The target is a deaminase from Actinomycetota, possibly a single domain of it.

Target sequence: MTDTPKPVGPYTPIMRVGDFLLTSGQVGIAEGALVEGGLEGQLTQALANLRSVLGSEGASLDDVVKTTVFLVDMDDYAAMNAIYCEAFGDHRPARSAVAVAALPLGARVEIEAIAHTG

Starting nanobody, numbered sequentially along the chain: EVQLVESGGGLVKPGGSLRLSCAASGFTVSDNELAWFRQAPGKEREFVSAIMPDGSTHYVDSVKGRFTISRDNAKNSLYLQMNSLRAEDTAVYYCAADVWDPEEGRSRMYWGQGTLVTVSS

In silico complex, binder last:
């Protein structure tokens, strides 16, 4: 998939350092705008964007060893967990999940990942 | 063995109601997050609702106010009461749980077989 969203600022979507890949935070953007569907639609799209960014370096969600999930509202934790677990299947990276005051573009959720390819 | 078995699907007219059930075995529903997902023909599976061990709930916006998730700890079961049903609610509904496996030191997500809900005039 080559439709990785254009960065909204001066950063690189993914960096390779040895056997590690570090992604920027992914929000639920498609075609230049936040997708509809609230937290659920946004997280589904953010995970698709994360797959696409990892895929540009030949990696997948199965290679992810650490995630950080940023939420604007911790009341979304249950929905975030369910959608997250569906996406990762049986894979369980180390994870931090935190609430923040705001996210770029008014997003409700953002996810970043560290992957190991070796 | 962890198992989830859905029932209660069927054919219903718009504006009608159905109650879905999910019987759980191999784990305690009150100790785990449980969720309902649905998959319409030709579409990807999508989140519908979840309930946390502490009883807090979440709903996707399109069902909020019409669907109610609940559980019965004595029957070890999860429910989805669906009211004011619409054609776009037509889908196979799946019960899901993320259950800790102490032997593997990690959790696994388990899915039921699904139950079909058809909303048709």
């Amino acid at each position: 998939m080559t439709d990785t969203p254009k960065p909204v600022g001066p950063y690189t979507p993914i960096m390779r350092v040895g056997d590690f890949l570090l992604t920027s935070g992914q929000v639920g953007i498609a075609e230049g705008a936040l997708v509809e569907g609230g937290l659920e639609g946004q997280l589904t799209q953010a995970l698709a964007n994360l797959r696409s960014v990892l895929g540009s370096e030949g990696a997948s969600l199965d290679d992810v060893v650490k995630t950080t999930v940023f939420l604007v509202d911790m009341d979304d934790y249950a929905a975030m967990n369910a959608i997250y677990c569906e996406a990762f299947g049986d894979h369980r990276p180390a994870r931090s999940a935190v609430a923040v005051a705001a996210l770029p573009l008014g997003a409700r959720v953002e996810i970043e990942a560290i992957a190991h390819t070796g | 063995e962890v198992q989830l078995v859905e029932s209660g699907g069927g054919l219903v007219k718009p504006g009608g109601s159905l109650r879905l059930s999910c019987a759980a075995s191999g784990f305690t529903v009150s100790d785990n997050e449980l969720a309902w997902f649905r998959q319409a023909p030709g579409k990807e599976r999508e989140f519908v609702s979840a309930i946390m061990p502490d009883g807090s709930t979440h709903y996707v916006d399109s069902v909020k106010g019409r669907f109610t998730i609940s559980r019965d700890n004595a029957k070890n079961s999860l429910y989805l009461q669906m009211n004011s049903l619409r054609a776009e609610d037509t889908a196979v509904y799946y019960c899901a749980a993320d259950v800790w496996d102490p032997e593997e030191g990690r959790s696994r997500m388990y899915w039921g077989q699904g139950t079909l809900v058809t909303v048709s005039s």

All structures and effects on binding here come from a prediction model, so treat them as plausible guesses rather than measurements.

Round 1 tries S107Y/M109W in the binder's CDR3 loop, where S107 hydrogen-bonds to the target's R92 and M109 rests against its C85. The variant ranks lower than the start. The model cannot place it confidently, and either larger side chain could be crowding the interface.

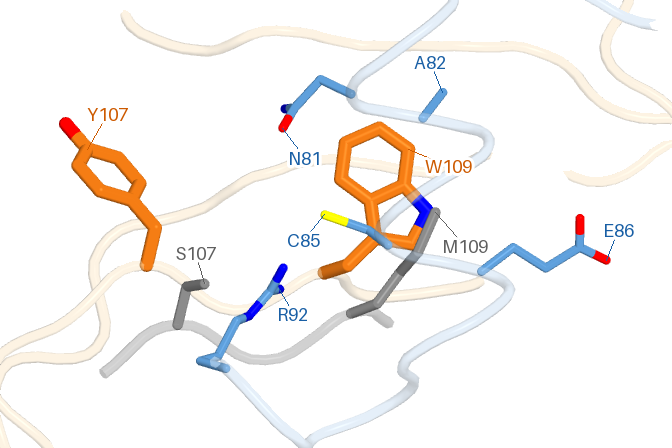
S107Y/M109W near target C85, E86 and R92, with old side chains in gray, new ones in orange and target residues in blue. Each close-up shows one of several predicted models, with close polar atoms joined by dashes; the text counts only contacts that most of the models share.

Round 2 makes Y59F/M109V. The binder's Y59, in CDR2, has no consistent target contact, while M109 touches target C85. The predicted effect is negative, and the pose is uncertain. Valine may be too short to reach C85, though the replacements are not tested separately.

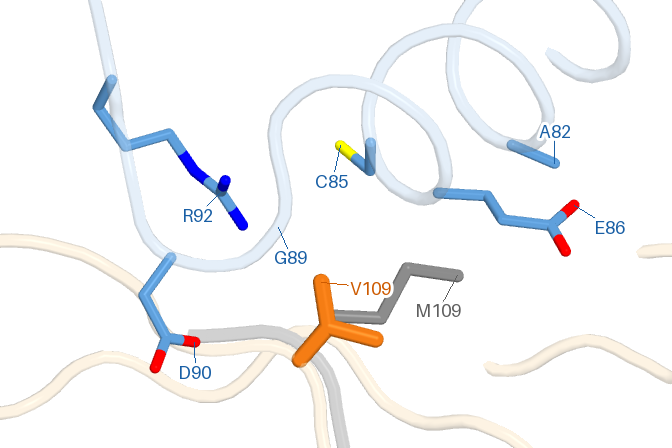
M109V beside target C85, E86 and D90.

Round 3 brings E33D/M109Y. In CDR1, E33 touches target A78 and hydrogen-bonds to N81, while M109 again starts against C85. This variant is predicted to bind more tightly and becomes the running best. D33 keeps the N81 bond but gives up A78. Y109 spans target C85 and E86 and adds a backbone hydrogen bond to D90. That broader contact plausibly helps, but D33 may share the credit.

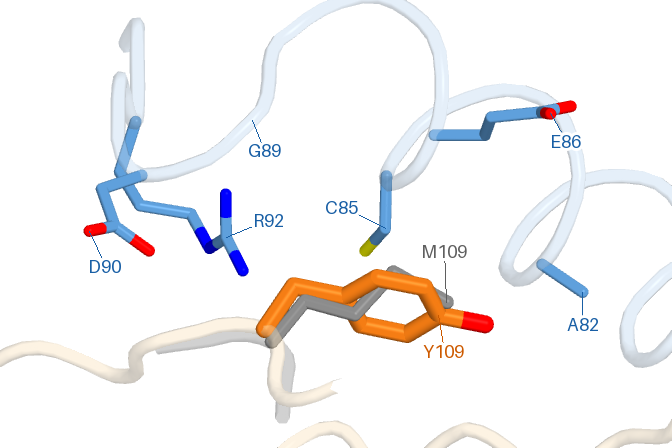
M109Y beside target C85, E86 and D90.

Round 4, S56R/Y109M, changes a CDR2 serine with no lasting target contact and returns the tyrosine over target C85 and E86 to methionine. It ranks far lower, with no reliable pose. Losing the ring is a likely cause, although the new arginine could also contribute.

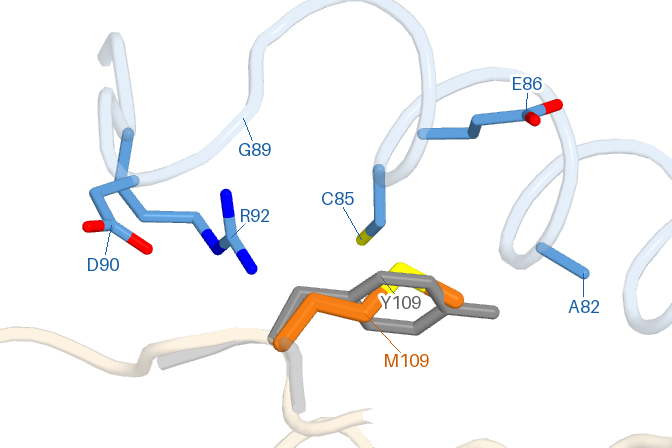
Y109M near target C85, E86 and D90.

Round 5 tests H58V/R106Y. H58, in CDR2, hydrogen-bonds to target E40 and touches D76 and A79, while R106, in CDR3, bonds to the backbone of target D90. The pair is predicted to diminish binding sharply. Without a dependable pose, the contacts cannot say which replacement is responsible.

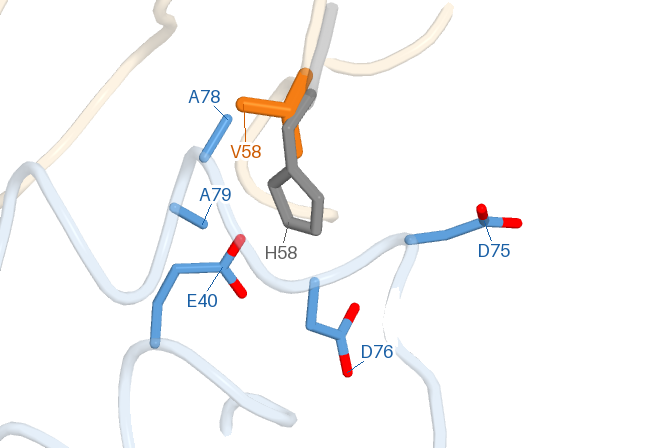
H58V among target E40, D76 and A79.

In round 6, S107Y/Y109L replaces the serine bonded to target R92 and the tyrosine covering C85 and E86. The predicted effect is strongly negative. The binder's placement is unclear, but losing the small hydrogen-bonding residue, the flat ring or both could account for the drop.

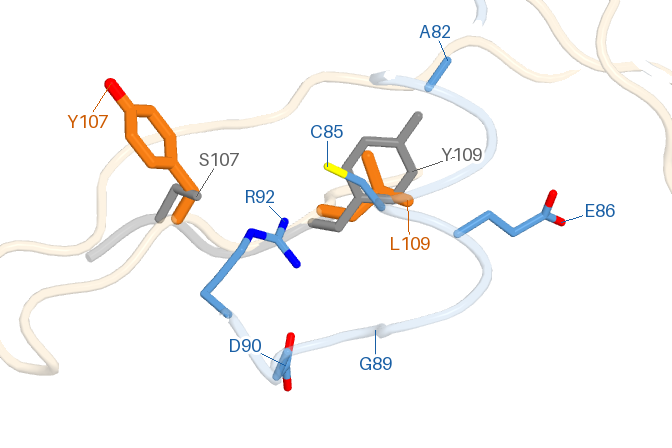
S107Y/Y109L near target C85, E86 and R92.

Round 7 changes that same tyrosine alone, with Y109E. The variant is predicted to bind much more weakly. No trustworthy pose emerges, but glutamate presumably covers C85 poorly and brings negative charge near the target's acidic E86 and D90.

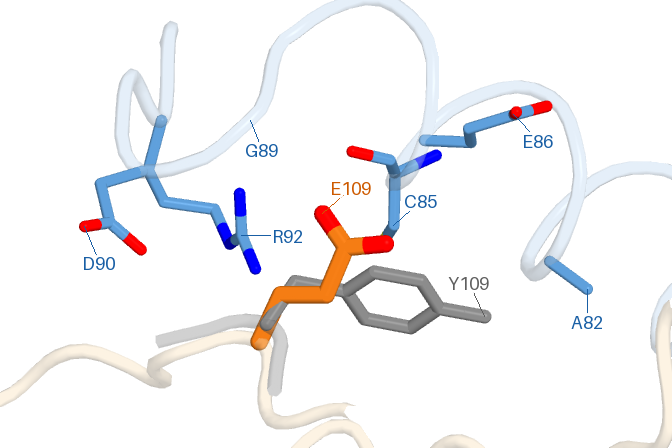
Y109E beside target C85, E86 and D90.

Round 8 makes D98W, replacing the CDR3 aspartate that forms a salt bridge with target R92. It ranks far below the running best and cannot be positioned with confidence. The likely cost is a lost charge pair, perhaps compounded by tryptophan's bulk.

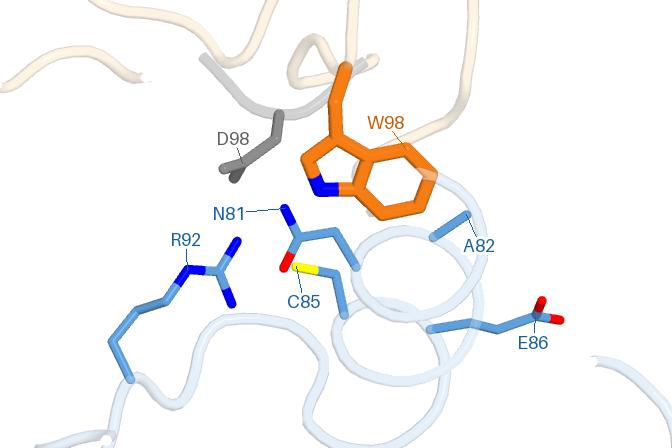
D98W near target C85 and R92.

Round 9 tries Y109R, putting a positive charge where the ring meets target C85 and E86. Predicted binding falls steeply, and the pose is unresolved. Since both glutamate and arginine fare badly, the ring's shape seems more useful here than either charge.

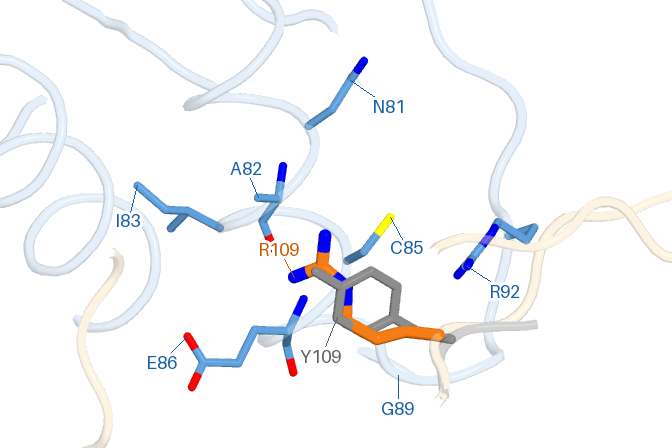
Y109R laid onto the earlier design's pose, near target C85, E86 and R92.

Round 10, H58G, removes the side chain that bonds to target E40 and lies against D76 and A79. The variant ranks far higher and becomes the running best, keeping D33 and Y109. G58 only grazes target A78, so its contacts do not explain the gain. Glycine may relieve crowding or allow a backbone shape that seats the binder better.

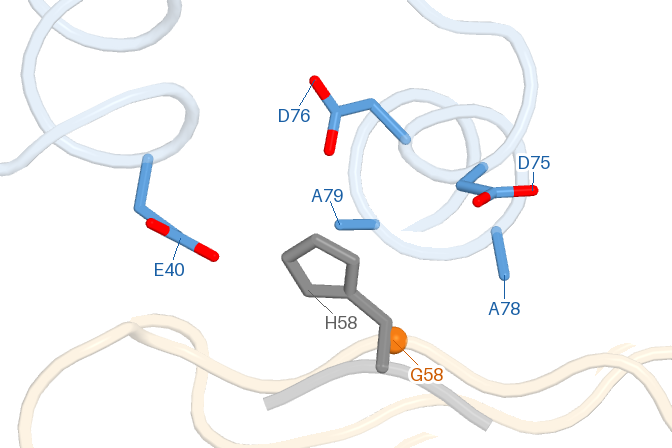
H58G near target E40, D76, A78 and A79.

Round 11 applies S107Q/R108D. The binder's S107 bonds to target R92, and the binder's R108 forms a salt bridge with target D90. Binding is predicted to be much weaker. Q107 touches R92 without the hydrogen bond, and D108 puts a negative charge next to D90. Repulsion probably contributes, and so may the missing bond.

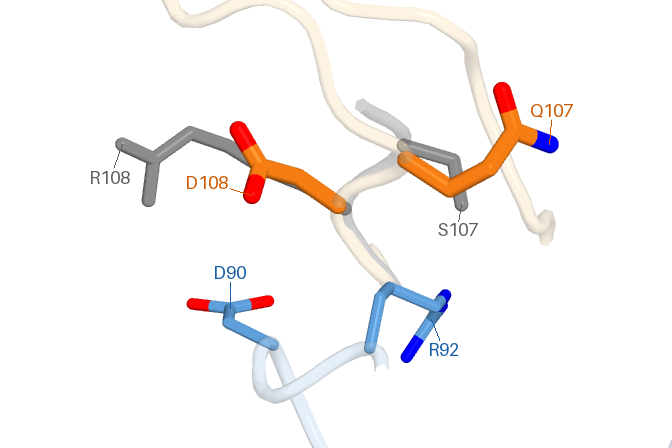
S107Q/R108D facing target D90 and R92.

Round 12 tests D98H, at the aspartate that now touches target C85 as well as pairing with R92. The predicted effect is strongly negative. H98 contacts both residues and even hydrogen-bonds to R92, but the salt bridge is gone. Together with D98W, this suggests that the position needs negative charge, which histidine does not supply.

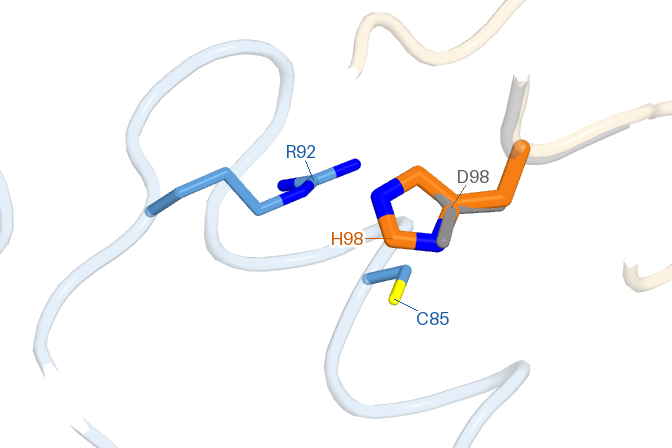
D98H beside target C85 and R92.

Round 13 makes R108H/Y109D, changing the binder's salt-bridge partner for target D90 and its ring over C85 and E86. The variant ranks lower. H108 hydrogen-bonds to D90, while D109 keeps the backbone bond but leaves C85 and E86 for target G89. The binder's R106 picks up a salt bridge with D90, which may cushion the losses.

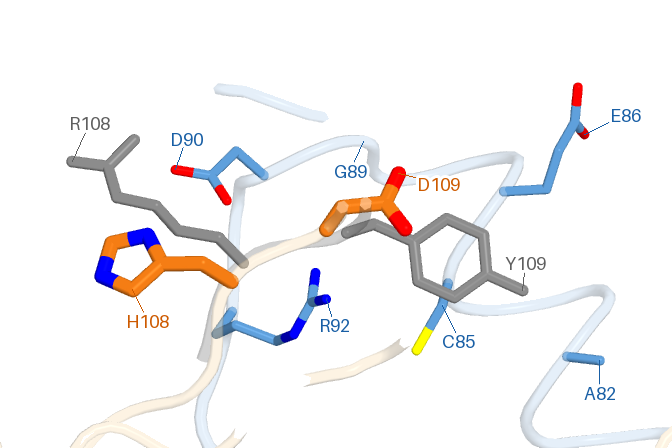
R108H/Y109D near target C85, G89 and D90.

Round 14 revisits Y109R, replacing the ring over target C85 and E86 with G58 now in place. It is again predicted to diminish binding greatly. R109 retains the C85 contact and the backbone bond to D90, and adds a hydrogen bond to the backbone of target A82. It no longer lies against E86, and the extra bond apparently cannot substitute for an aromatic surface.

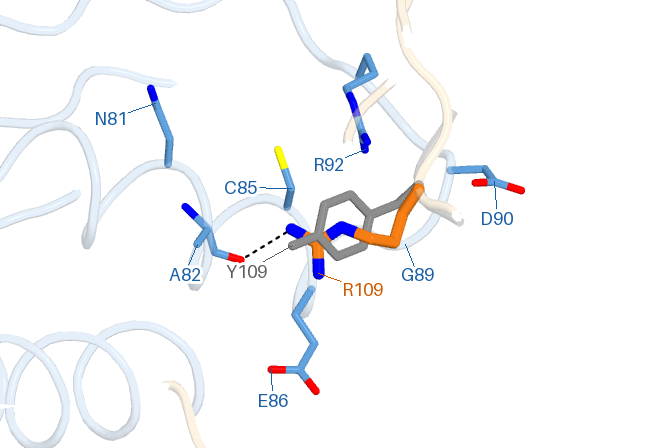
Y109R among target A82, C85, E86 and D90.

Round 15 enlarges a CDR1 alanine that just brushes target A82, with A35F. The design ranks far lower. F35 presses against target N81, A82 and C85, but elsewhere the binder's R45 loses its salt bridge to E86, its S107 trades the R92 hydrogen bond for simple contact, and its R108 no longer nestles against D90. The ring probably acts as a wedge, gaining local contact while disturbing the wider fit.

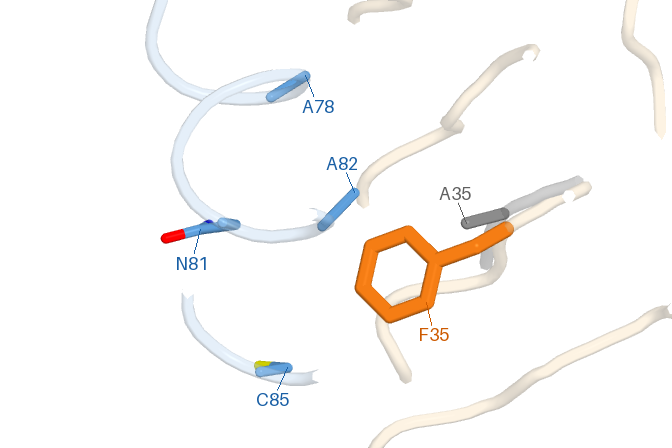
A35F near target N81, A82 and C85.

Round 16 tries M52F in CDR2, where methionine lies against target Y77 and A78. The variant is predicted to bind far more weakly and has no clear placement. A rigid ring may not fit where the flexible methionine chain can.

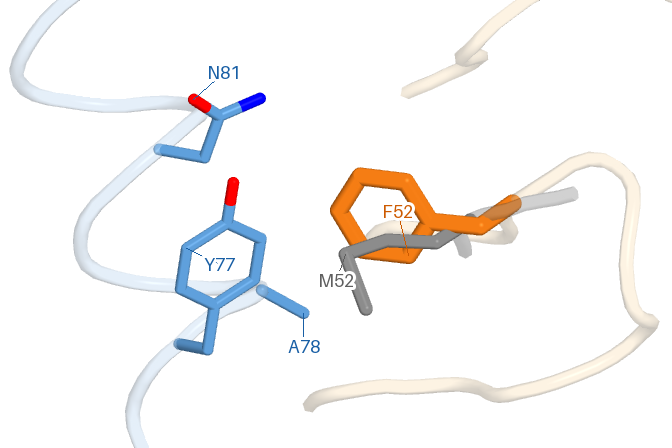
M52F beside target Y77, A78 and N81.

Round 17 combines R106K/Y109W. R106 touches target D90 and bonds to its backbone, while Y109 covers C85 and E86. Predicted binding is essentially unchanged, so the running best stays. K106 contacts target R92 instead, and W109 keeps the tyrosine's contacts while reaching G89. Another large aromatic thus seems acceptable, unless the two replacements offset each other. That casts suspicion on S107Y in round 1, without proving it responsible.

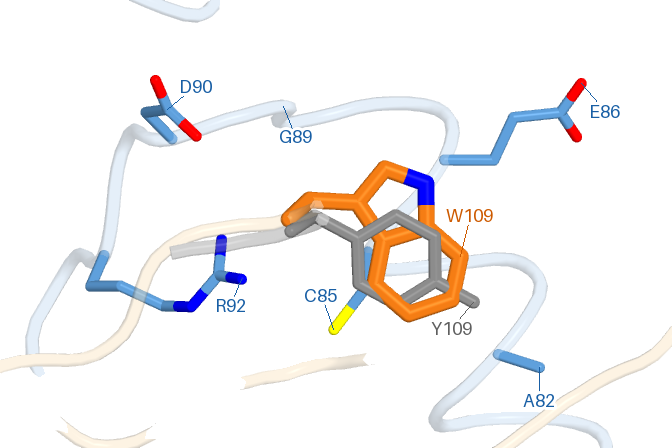
Y109W near target C85, E86, G89 and D90.

Round 18, G58K, puts a long side chain where glycine only skims target A78. It ranks far lower. K58 forms a salt bridge with target D76 and touches A79, but also approaches the target's own positively charged R108. Repulsion, renewed crowding or both may outweigh the new bridge.

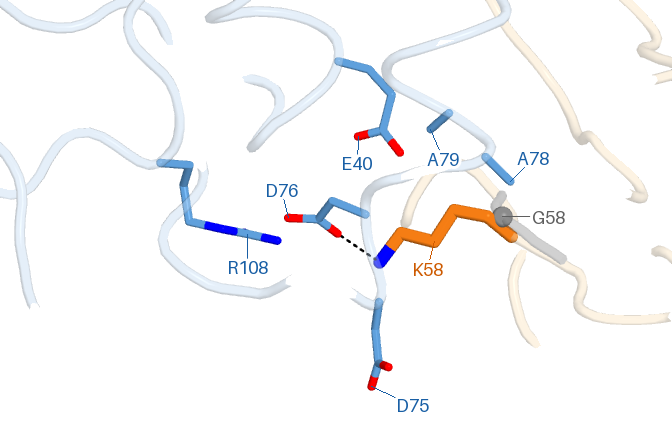
G58K among target D76, A79 and R108.

The best design overall is the round 10 variant, E33D/H58G/M109Y relative to the start. It ranks far above the starting nanobody, and its interface is predicted with confidence.

Final sequence: EVQLVESGGGLVKPGGSLRLSCAASGFTVSDNDLAWFRQAPGKEREFVSAIMPDGSTGYVDSVKGRFTISRDNAKNSLYLQMNSLRAEDTAVYYCAADVWDPEEGRSRYYWGQGTLVTVSS

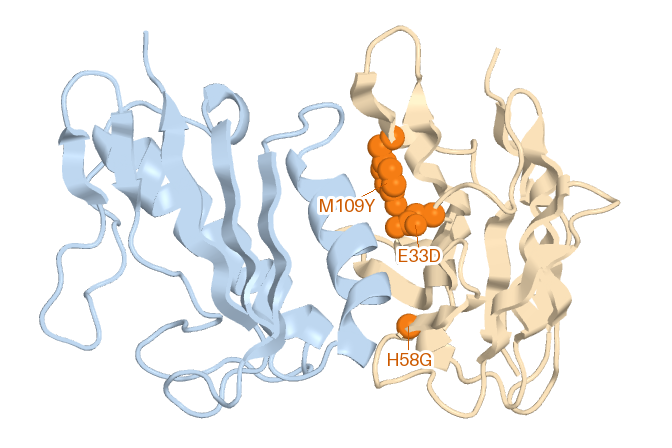
The final complex, with the target in pale blue, the binder in pale orange and the side chains changed by E33D/H58G/M109Y as orange spheres.

Against this target, the predictions favor a large aromatic at binder position 109, covering target C85 and E86, and glycine at 58. They also favor matched charges and hydrogen bonds in CDR3: aspartate at 98 and serine at 107 for target R92, and arginine at 108 for target D90. In the other loops, they favor a small residue at 35 and flexible methionine at 52 against target Y77 and A78, with D33 bonding to target N81.

The binder's framework, never varied here, also carries much of the modelled interface. Its aromatic F37, F47 and W111 cover the target's helical surface around A79, A82, I83 and E86, and its R45 pairs with E86.

The predictions disfavor charged residues at binder position 109, loss of the negative charge at 98, phenylalanine at 35 or 52, long side chains at 58 and, probably, an acid facing target D90. Extra contacts alone are a poor guide, since both F35 and K58 add them and rank far lower.